# Tuning a helical minibinder against a fish interleukin

The starting design is a 64-residue, three-helix minibinder set against an interleukin family protein from Clupeocephala, a group of bony fishes. Structures and outcomes alike come from computer prediction, with nothing measured in the lab.

Target: MFTTNLILGSLLLLVHCRSAVSRKVDCTERCCLFVENVPGKLKNLRVLFQDIKGYYEDNDDLESVLLDDGVFQNFKSRYGCHAVNDVLRFYRDTVLPAAMNDTLKNEQFKLSIDSIGQTFKTLMRDILACRNYFSCVEPFDIKNIVKSYNGMESKGMFKAMGELDVLFNYIEEYLASKRRRH

Starting design: MIDEEDLALYREFEANADRYSRDELKAFMRHFKDRAYRHIGKGPSEEYWAMRRSVRREKRRRFG

This is the structural model for those sequences.
Amino acid sequence: MFTTNLILGSLLLLVHCRSAVSRKVDCTERCCLFVENVPGKLKNLRVLFQDIKGYYEDNDDLESVLLDDGVFQNFKSRYGCHAVNDVLRFYRDTVLPAAMNDTLKNEQFKLSIDSIGQTFKTLMRDILACRNYFSCVEPFDIKNIVKSYNGMESKGMFKAMGELDVLFNYIEEYLASKRRRH
Amino acid sequence: MIDEEDLALYREFEANADRYSRDELKAFMRHFKDRAYRHIGKGPSEEYWAMRRSVRREKRRRFG
């Protein structure tokens, strides 16, 4: 019974991948291509983060969670692409610059953080350009994340950077839900 | 929910908390954080996050 469900699940994944490629569904369109290419972008982000992950996780000594379930529920709402973009903007404009400033003399970390930031910039541009594809209704402000981060003062940067893998998982799940299947 | 292996690991931490190095306590914290977030699309598991908090308290008690 368990084995049958696993086999069916695996076959469904393989069929979806093959169908998207072999059927030539209208995926020459920018937004369709973007969504289909996201897994590769997130894989690259995870590789970049792996270089720096230990430092931030080992220095995150806070009990609280920044990217909680409420953040992901906002991603899953019909305003999701704006919520994703707001969190990406927060990281690009606040968290990553603070992390860069913390690591001014570590060239390996600087390169990884800069590359993560450039990838976030392109993700934000593509998500916004594809708002009609995602059926986003109107802007939604992630109201409490910035306040929570600022309340952590200097420790907030380590918390937020240490949660980058959580962010990648949330974005991947959201964008996977938007892939054309039917 | 906590799987059986993780509960055994947490009990091992509790029984020997004063014997672990600072780096070993950090490794416990990383493990329980990873377990708390293992379900994509959900926030952290409260049970696993509580385990991380417990390790954190012990680490701060012993090492500041």
């Amino acid at each position: 019974m368990f084995t049958t469900n696993l086999i069916l699940g695996s076959l469904l994944l393989l069929v979806h991948c093959r169908s998207a490629v072999s059927r030539k569904v209208d995926c020459t369109e920018r937004c369709c291509l973007f969504v289909e290419n996201v897994p590769g972008k997130l894989k690259n982000l995870r590789v970049l983060f792996q270089d720096i992950k230990g430092y931030y996780e080992d220095n995150d000594d806070l009990e609280s969670v920044l990217l909680d379930d409420g953040v992901f529920q906002n991603f899953k709402s019909r305003y999701g692409c704006h919520a994703v973009n707001d969190v990406l903007r927060f990281y690009r404009d606040t968290v990553l610059p603070a992390a860069m400033n913390d690591t001014l003399k570590n060239e390996q970390f600087k390169l990884s953080i800069d590359s993560i930031g450039q990838t976030f910039k392109t993700l934000m541009r593509d998500i916004l350009a594809c708002r009609n594809y995602f059926s986003c209704v109107e802007p939604f402000d992630i109201k409490n994340i910035v306040k929570s981060y600022n309340g952590m003062e200097s420790k907030g940067m380590f918390k937020a950077m240490g949660e980058l893998d959580v962010l990648f998982n949330y974005i991947e799940e959201y964008l996977a839900s938007k892939r054309r299947r039917h | 929910m906590i799987d059986e292996e993780d509960l055994a690991l947490y009990r091992e931490f509790e029984a020997n908390a004063d014997r672990y190095s600072r780096d070993e306590l950090k490794a416990f914290m990383r493990h329980f954080k990873d377990r708390a977030y293992r379900h994509i699309g959900k926030g952290p598991s409260e049970e696993y996050w509580a385990m991380r908090r417990s390790v954190r308290r012990e680490k701060r008690r012993r090492f500041g």

The binder presents its second and third helices to an acidic surface. On the second, Lys26, Arg30 and Lys33 meet target Glu57, Asp58 and Asp165, while Tyr37 rests on target Val166. On the third, Trp49 and several basic residues engage the target loop from Asp60 to Val65.

## Step 1: Lys42, Arg52, Arg56 and Arg60

With alanine in place of Lys42, methionine in place of Arg52, lysine in place of Arg56 and tyrosine in place of Arg60, the design ranks worse than the start. The three arginines formed salt bridges with target Asp60, Asp61 and Glu63, whereas Lys42 hardly reached the target. The variant has no reliable pose, and the cost cannot be assigned to any one change.

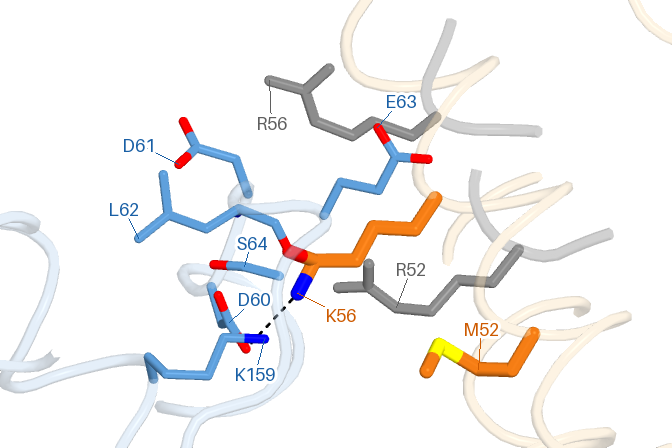
Methionine at 52 and lysine at 56 near target Asp60, Asp61 and Glu63, with old side chains gray, new ones orange and target residues blue. Throughout, dashed lines are the polar contacts of just the one model drawn; the text follows the consensus of the predictions, so the two can differ.

## Step 2: Lys33 and Gly43

Asparagine in place of Lys33, with alanine in place of Gly43, sends computed binding down. Lys33 bridged target Glu57 and Asp165, and the Gly43 backbone hydrogen-bonded to target Asp69. The placement becomes uncertain. A short, neutral asparagine cannot make those salt bridges, though the alanine may also contribute.

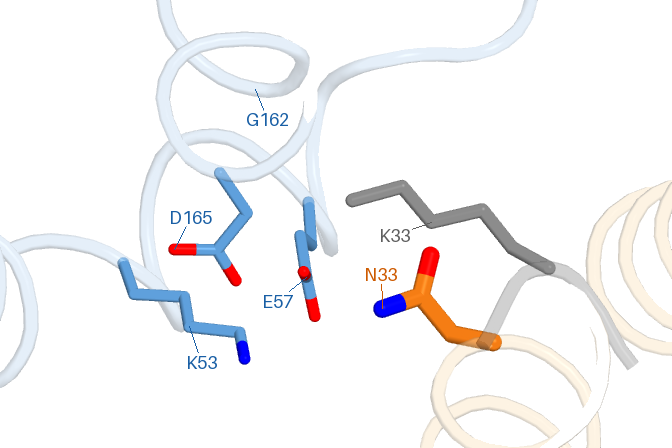
Asparagine at 33 with target Glu57, Gly162 and Asp165.

## Step 3: Gly41

Phenylalanine in place of Gly41 is predicted to destabilize the complex. This loop glycine only grazed target Asp69, Phe72, Gln73 and Lys76, and no convincing pose emerges without it. The ring may crowd the target, or the loop may need glycine's flexibility.

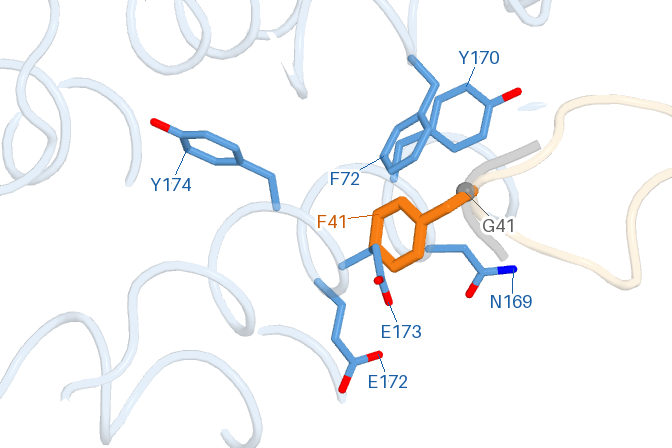
Phenylalanine at 41, laid onto the earlier pose, near target Phe72, Tyr170 and Glu173.

## Step 4: Lys26

Leucine in place of Lys26 ranks better, giving a new best design so far. Both side chains lie against target Asp58. The lysine made no salt bridge there, so leucine may supply the same packing with less flexibility and good helix propensity.

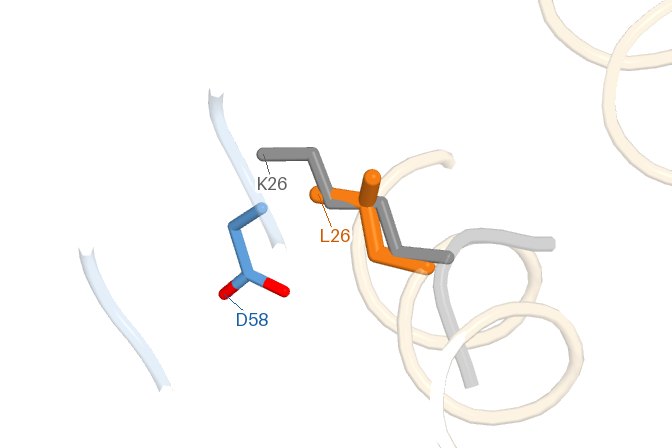
Leucine at 26 beside target Asp58.

## Step 5: Arg60

Histidine in place of Arg60 leaves computed binding about level and is not adopted. The arginine paired with target Asp61 but also sat near the like charge of target Lys155, while histidine makes no lasting contact. Losing an attraction and a repulsion together may roughly cancel.

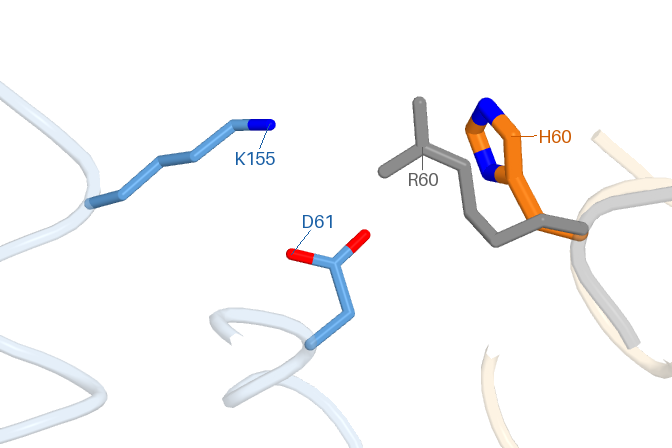
Histidine at 60 with target Asp61 and Lys155.

## Step 6: Met29

With arginine in place of Met29, the design is predicted to bind far more tightly, and the change is kept. Methionine merely brushed target Asp60 and Asp61. Arginine hydrogen-bonds to the backbone of target Glu57, Asp58 and Asp60, where a helix gives way to a loop. Its guanidinium suits exposed carbonyl oxygens, which probably outweighs the loss of binder Lys59's salt bridge to target Asp61.

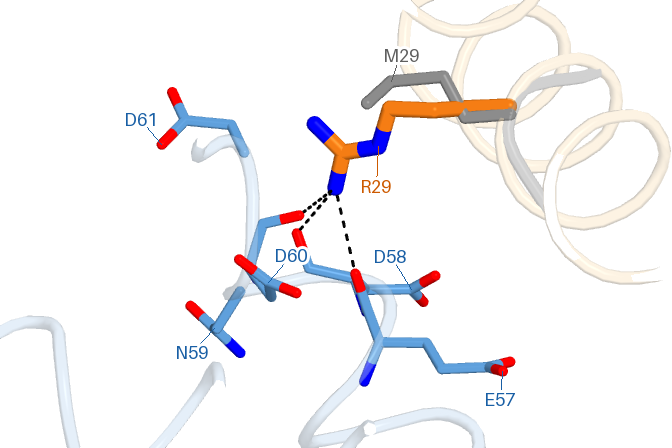
Arginine at 29 beside target Glu57 to Asp61, with the old binder laid onto the new pose.

## Step 7: Arg60

Lysine in place of Arg60 scores below the best design so far. The salt bridge to target Asp61 dwindles to a glancing contact, perhaps because lysine is shorter. Histidine gave up that bridge without penalty in an earlier background, however, so this is an incomplete explanation.

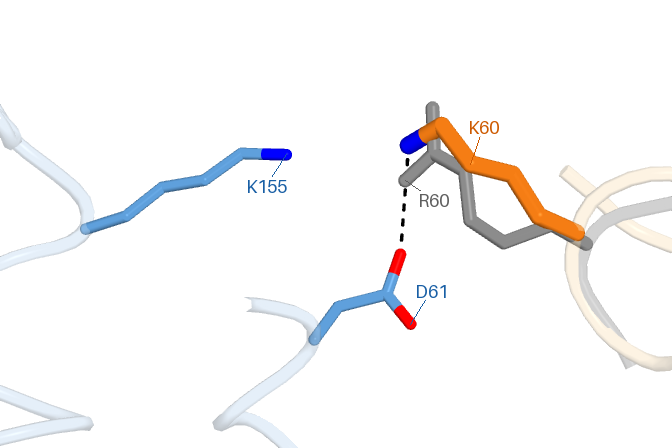
Lysine at 60 with target Asp61 and Lys155.

## Step 8: Tyr37 and Arg56

Computed binding goes up with phenylalanine in place of Tyr37 and valine in place of Arg56, and both carry forward. The ring now covers target Val65 as well as Val166, a good match for a nonpolar patch. Valine gives up the arginine's polar bonds but still rests on target Glu63.

Binder Pro44 gains packing against target Asp68 and Asp69, and Trp49 against target Ser64, while Arg60 loses its bridge to target Asp61. Closer seating may explain the gain, but neither change is isolated.

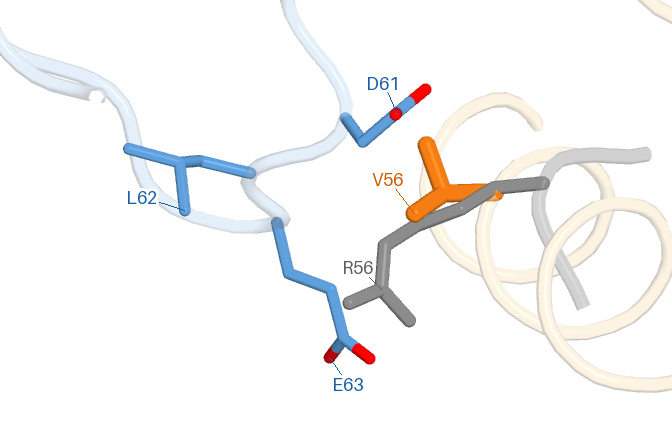
Valine at 56 beside target Asp61, Leu62 and Glu63.

## Step 9: Leu26, Phe37, Gly43 and Arg52

Phenylalanine in place of Leu26, isoleucine in place of Phe37, valine in place of Gly43 and glutamine in place of Arg52 together rank far worse. The pose shifts. Position 26 moves from target Asp58 to Glu57, position 37 leaves target Val65 for Asp165 and Asn169, and Val43 finds no steady partner. Glutamine loses Arg52's salt bridge to target Asp60 and its backbone bonds to Asp60 and Leu62. Several anchors seem to slip together.

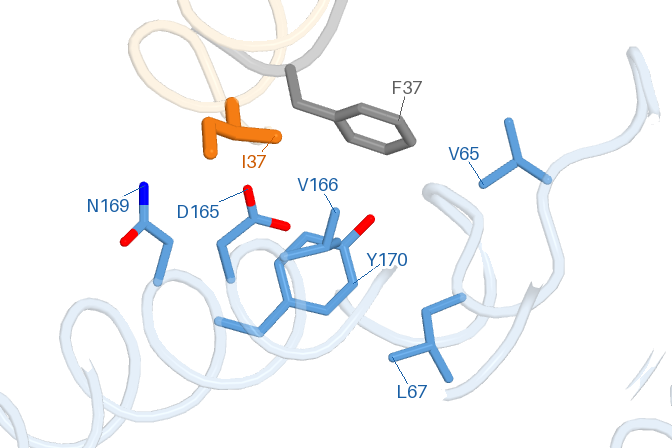
Isoleucine at 37 with target Val65, Asp165, Val166 and Asn169.

## Step 10: Leu26, Arg52, Arg53 and Arg60

With glutamine in place of both Leu26 and Arg52, leucine in place of Arg53 and asparagine in place of Arg60, computed binding goes down sharply. No dependable pose remains. Arg52 held target Asp60, Arg53 lay against target Glu63, and Arg60 now bridged that same glutamate. Removing three positive charges facing an acidic loop is a plausible cause, though Leu26's packing is also at stake.

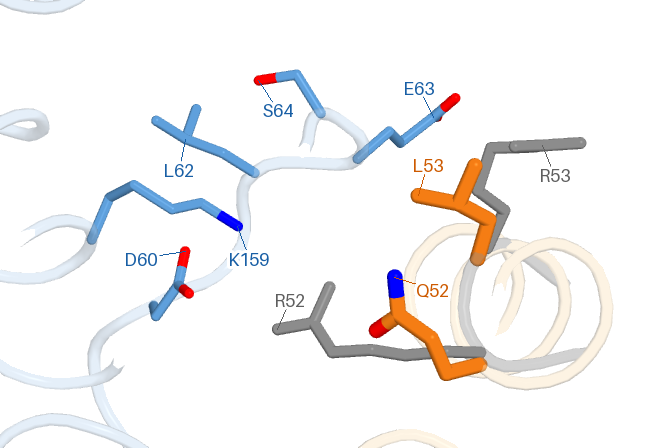
Glutamine at 52 and leucine at 53, laid onto the earlier pose, near target Asp60, Leu62 and Glu63.

## Step 11: Asp34 and Arg52

Lysine in place of Asp34, with histidine in place of Arg52, scores far below the best design so far. Asp34 sat near the like charges of target Glu57 and Asp165, but lysine gains no stable contact from the reversal. Histidine keeps none of Arg52's bonds, and binder Arg29 loses its links to target Asp58 and Asp61. Losing Arg52 is the likelier cause, although it is not tested alone.

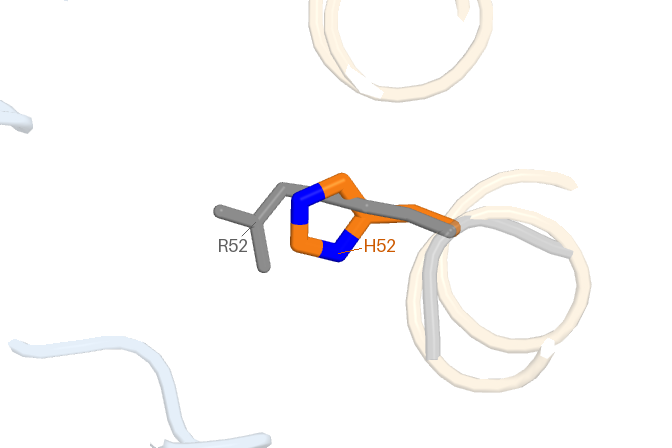
Histidine at 52, with the old binder laid onto the new pose and no target residue close enough to draw.

## Step 12: Gly43 and Arg60

Glutamine in place of Gly43 and leucine in place of Arg60 are predicted to destabilize the complex greatly. The glycine skimmed target Asp69, Phe72 and Tyr170, and the arginine paired with target Glu63. With no trustworthy pose, a crowded loop and a lost salt bridge both remain possible reasons.

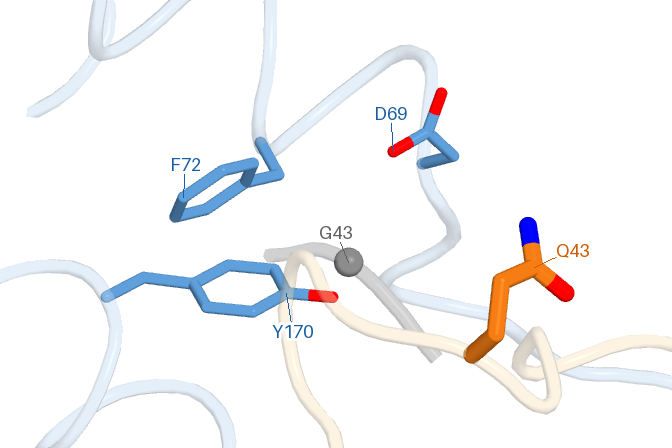
Glutamine at 43, laid onto the earlier pose, near target Asp69, Phe72 and Tyr170.

## Step 13: Met1, Ser21, Arg38 and Ile40

With glycine in place of Met1, threonine in place of Ser21, alanine in place of Arg38 and valine in place of Ile40, the design ranks better, and all four are kept. The first three positions make no steady target contact before or after, and position 40 still just grazes target Glu173. The contacts do not explain this gain.

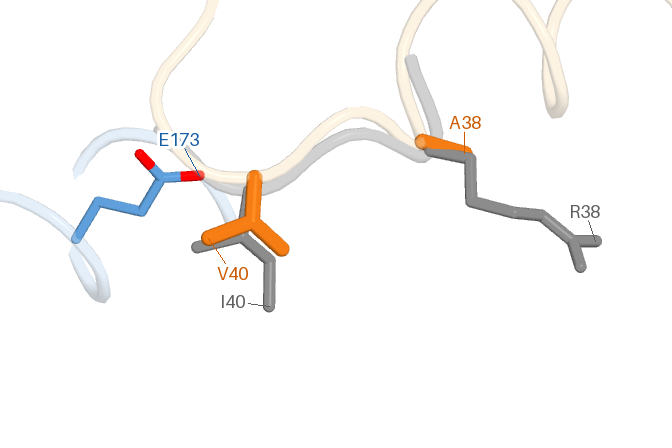
Alanine at 38 and valine at 40, with target Glu173.

## Step 14: Leu26, Phe37, Arg57 and Arg60

Glutamine in place of Leu26, methionine in place of Phe37, alanine in place of Arg57 and tyrosine in place of Arg60 give a design predicted to bind far more weakly. Glutamine hydrogen-bonds to target Asp58 and tyrosine lies on target Asp61, but both arginines' salt bridges to target Glu63 vanish. The pose shifts, and methionine leaves target Val65 just as isoleucine did, hinting that the ring helps set the binder's position.

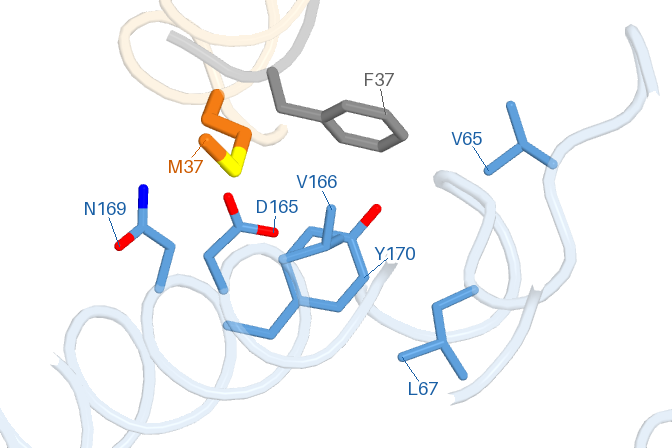
Methionine at 37 with target Val65, Asp165, Val166 and Asn169.

## Step 15: Tyr10

Phenylalanine in place of Tyr10 ranks about the same and is not retained. Neither ring on the first helix makes steady contact with the target, so the hydroxyl appears unimportant to the interface.

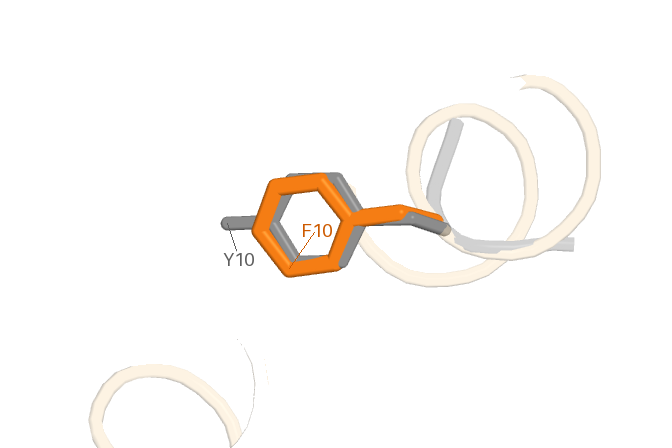
Phenylalanine at 10, with no target residue close enough to draw.

## Step 16: Arg29 and Val40

Leucine in place of Arg29, with asparagine in place of Val40, ranks worse. Leucine cannot reproduce the arginine's backbone hydrogen bonds or the salt bridge it now made with target Asp61. Asparagine gives up only a faint touch on target Glu173. Given step 6, position 29 probably accounts for most of the drop.

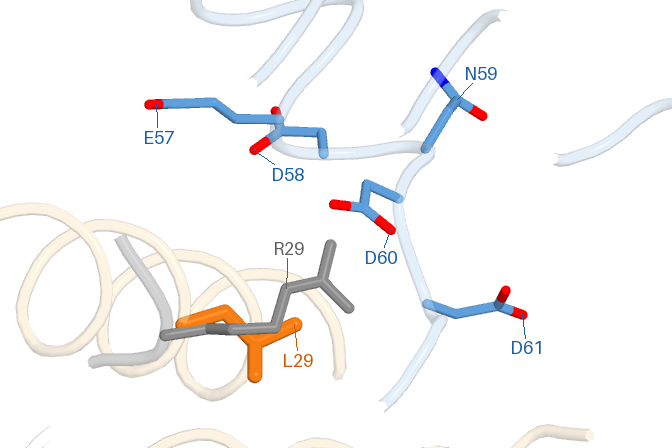
Leucine at 29 beside target Glu57 to Asp61.

## Step 17: Lys33

Leucine in place of Lys33 scores far below the best design so far. The lysine bridged target Glu57 and Asp165 and hydrogen-bonded to the backbone of target Gly162. Leucine can do neither, and the binder has no well-defined pose. As with asparagine in step 2, the inference is that this site wants a long, positive side chain.

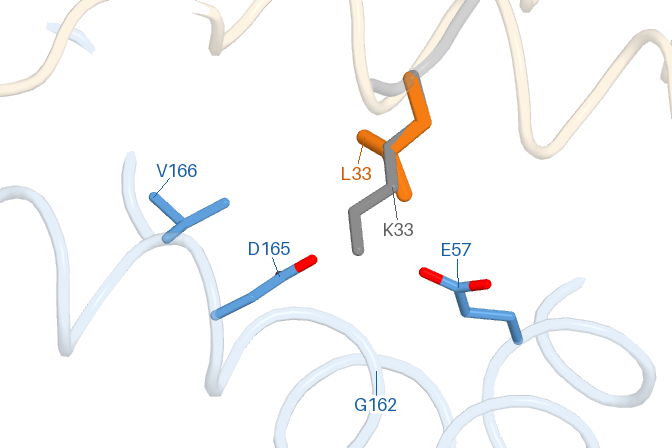
Leucine at 33, laid onto the earlier pose, near target Glu57, Gly162 and Asp165.

## The resulting design

The overall best comes from step 13 and carries Gly1, Thr21, Leu26, Arg29, Phe37, Ala38, Val40 and Val56. It ranks far better than the start, with a confidently predicted interface.

Final design: GIDEEDLALYREFEANADRYTRDELLAFRRHFKDRAFAHVGKGPSEEYWAMRRSVVREKRRRFG

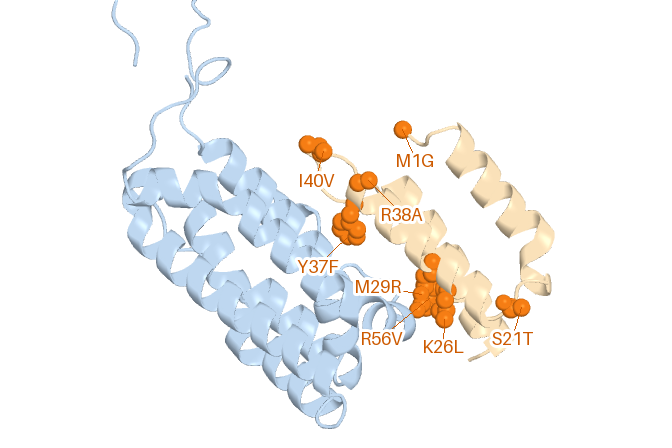
The whole final complex, with the target pale blue, the binder pale orange and side chains that differ from the start as orange spheres.

## What this target wants

The predictions favor positive side chains that also hydrogen-bond to the target's backbone. Single changes support binder Arg29, along target Glu57 to Asp61, and Lys33, between target Glu57 and Asp165. Arg52, at target Asp60 and Leu62, looks similarly important, though it is only ever replaced alongside other residues. Binder Arg30, Arg57, Lys59 and Arg60 add salt bridges to target Asp58, Asp61 and Glu63.

Between these charges, the favored packing comes from binder Leu26 on target Asp58, Phe37 on target Val65 and Val166, and Trp49 and Val56 along the target's acidic loop. The predictions argue against neutral residues at binder positions 29, 33 and 52, against stripping several arginines from the third helix at once, and against bulk at Gly41. Less certainly, they also favor keeping glycine at 43 and an aromatic ring at 37.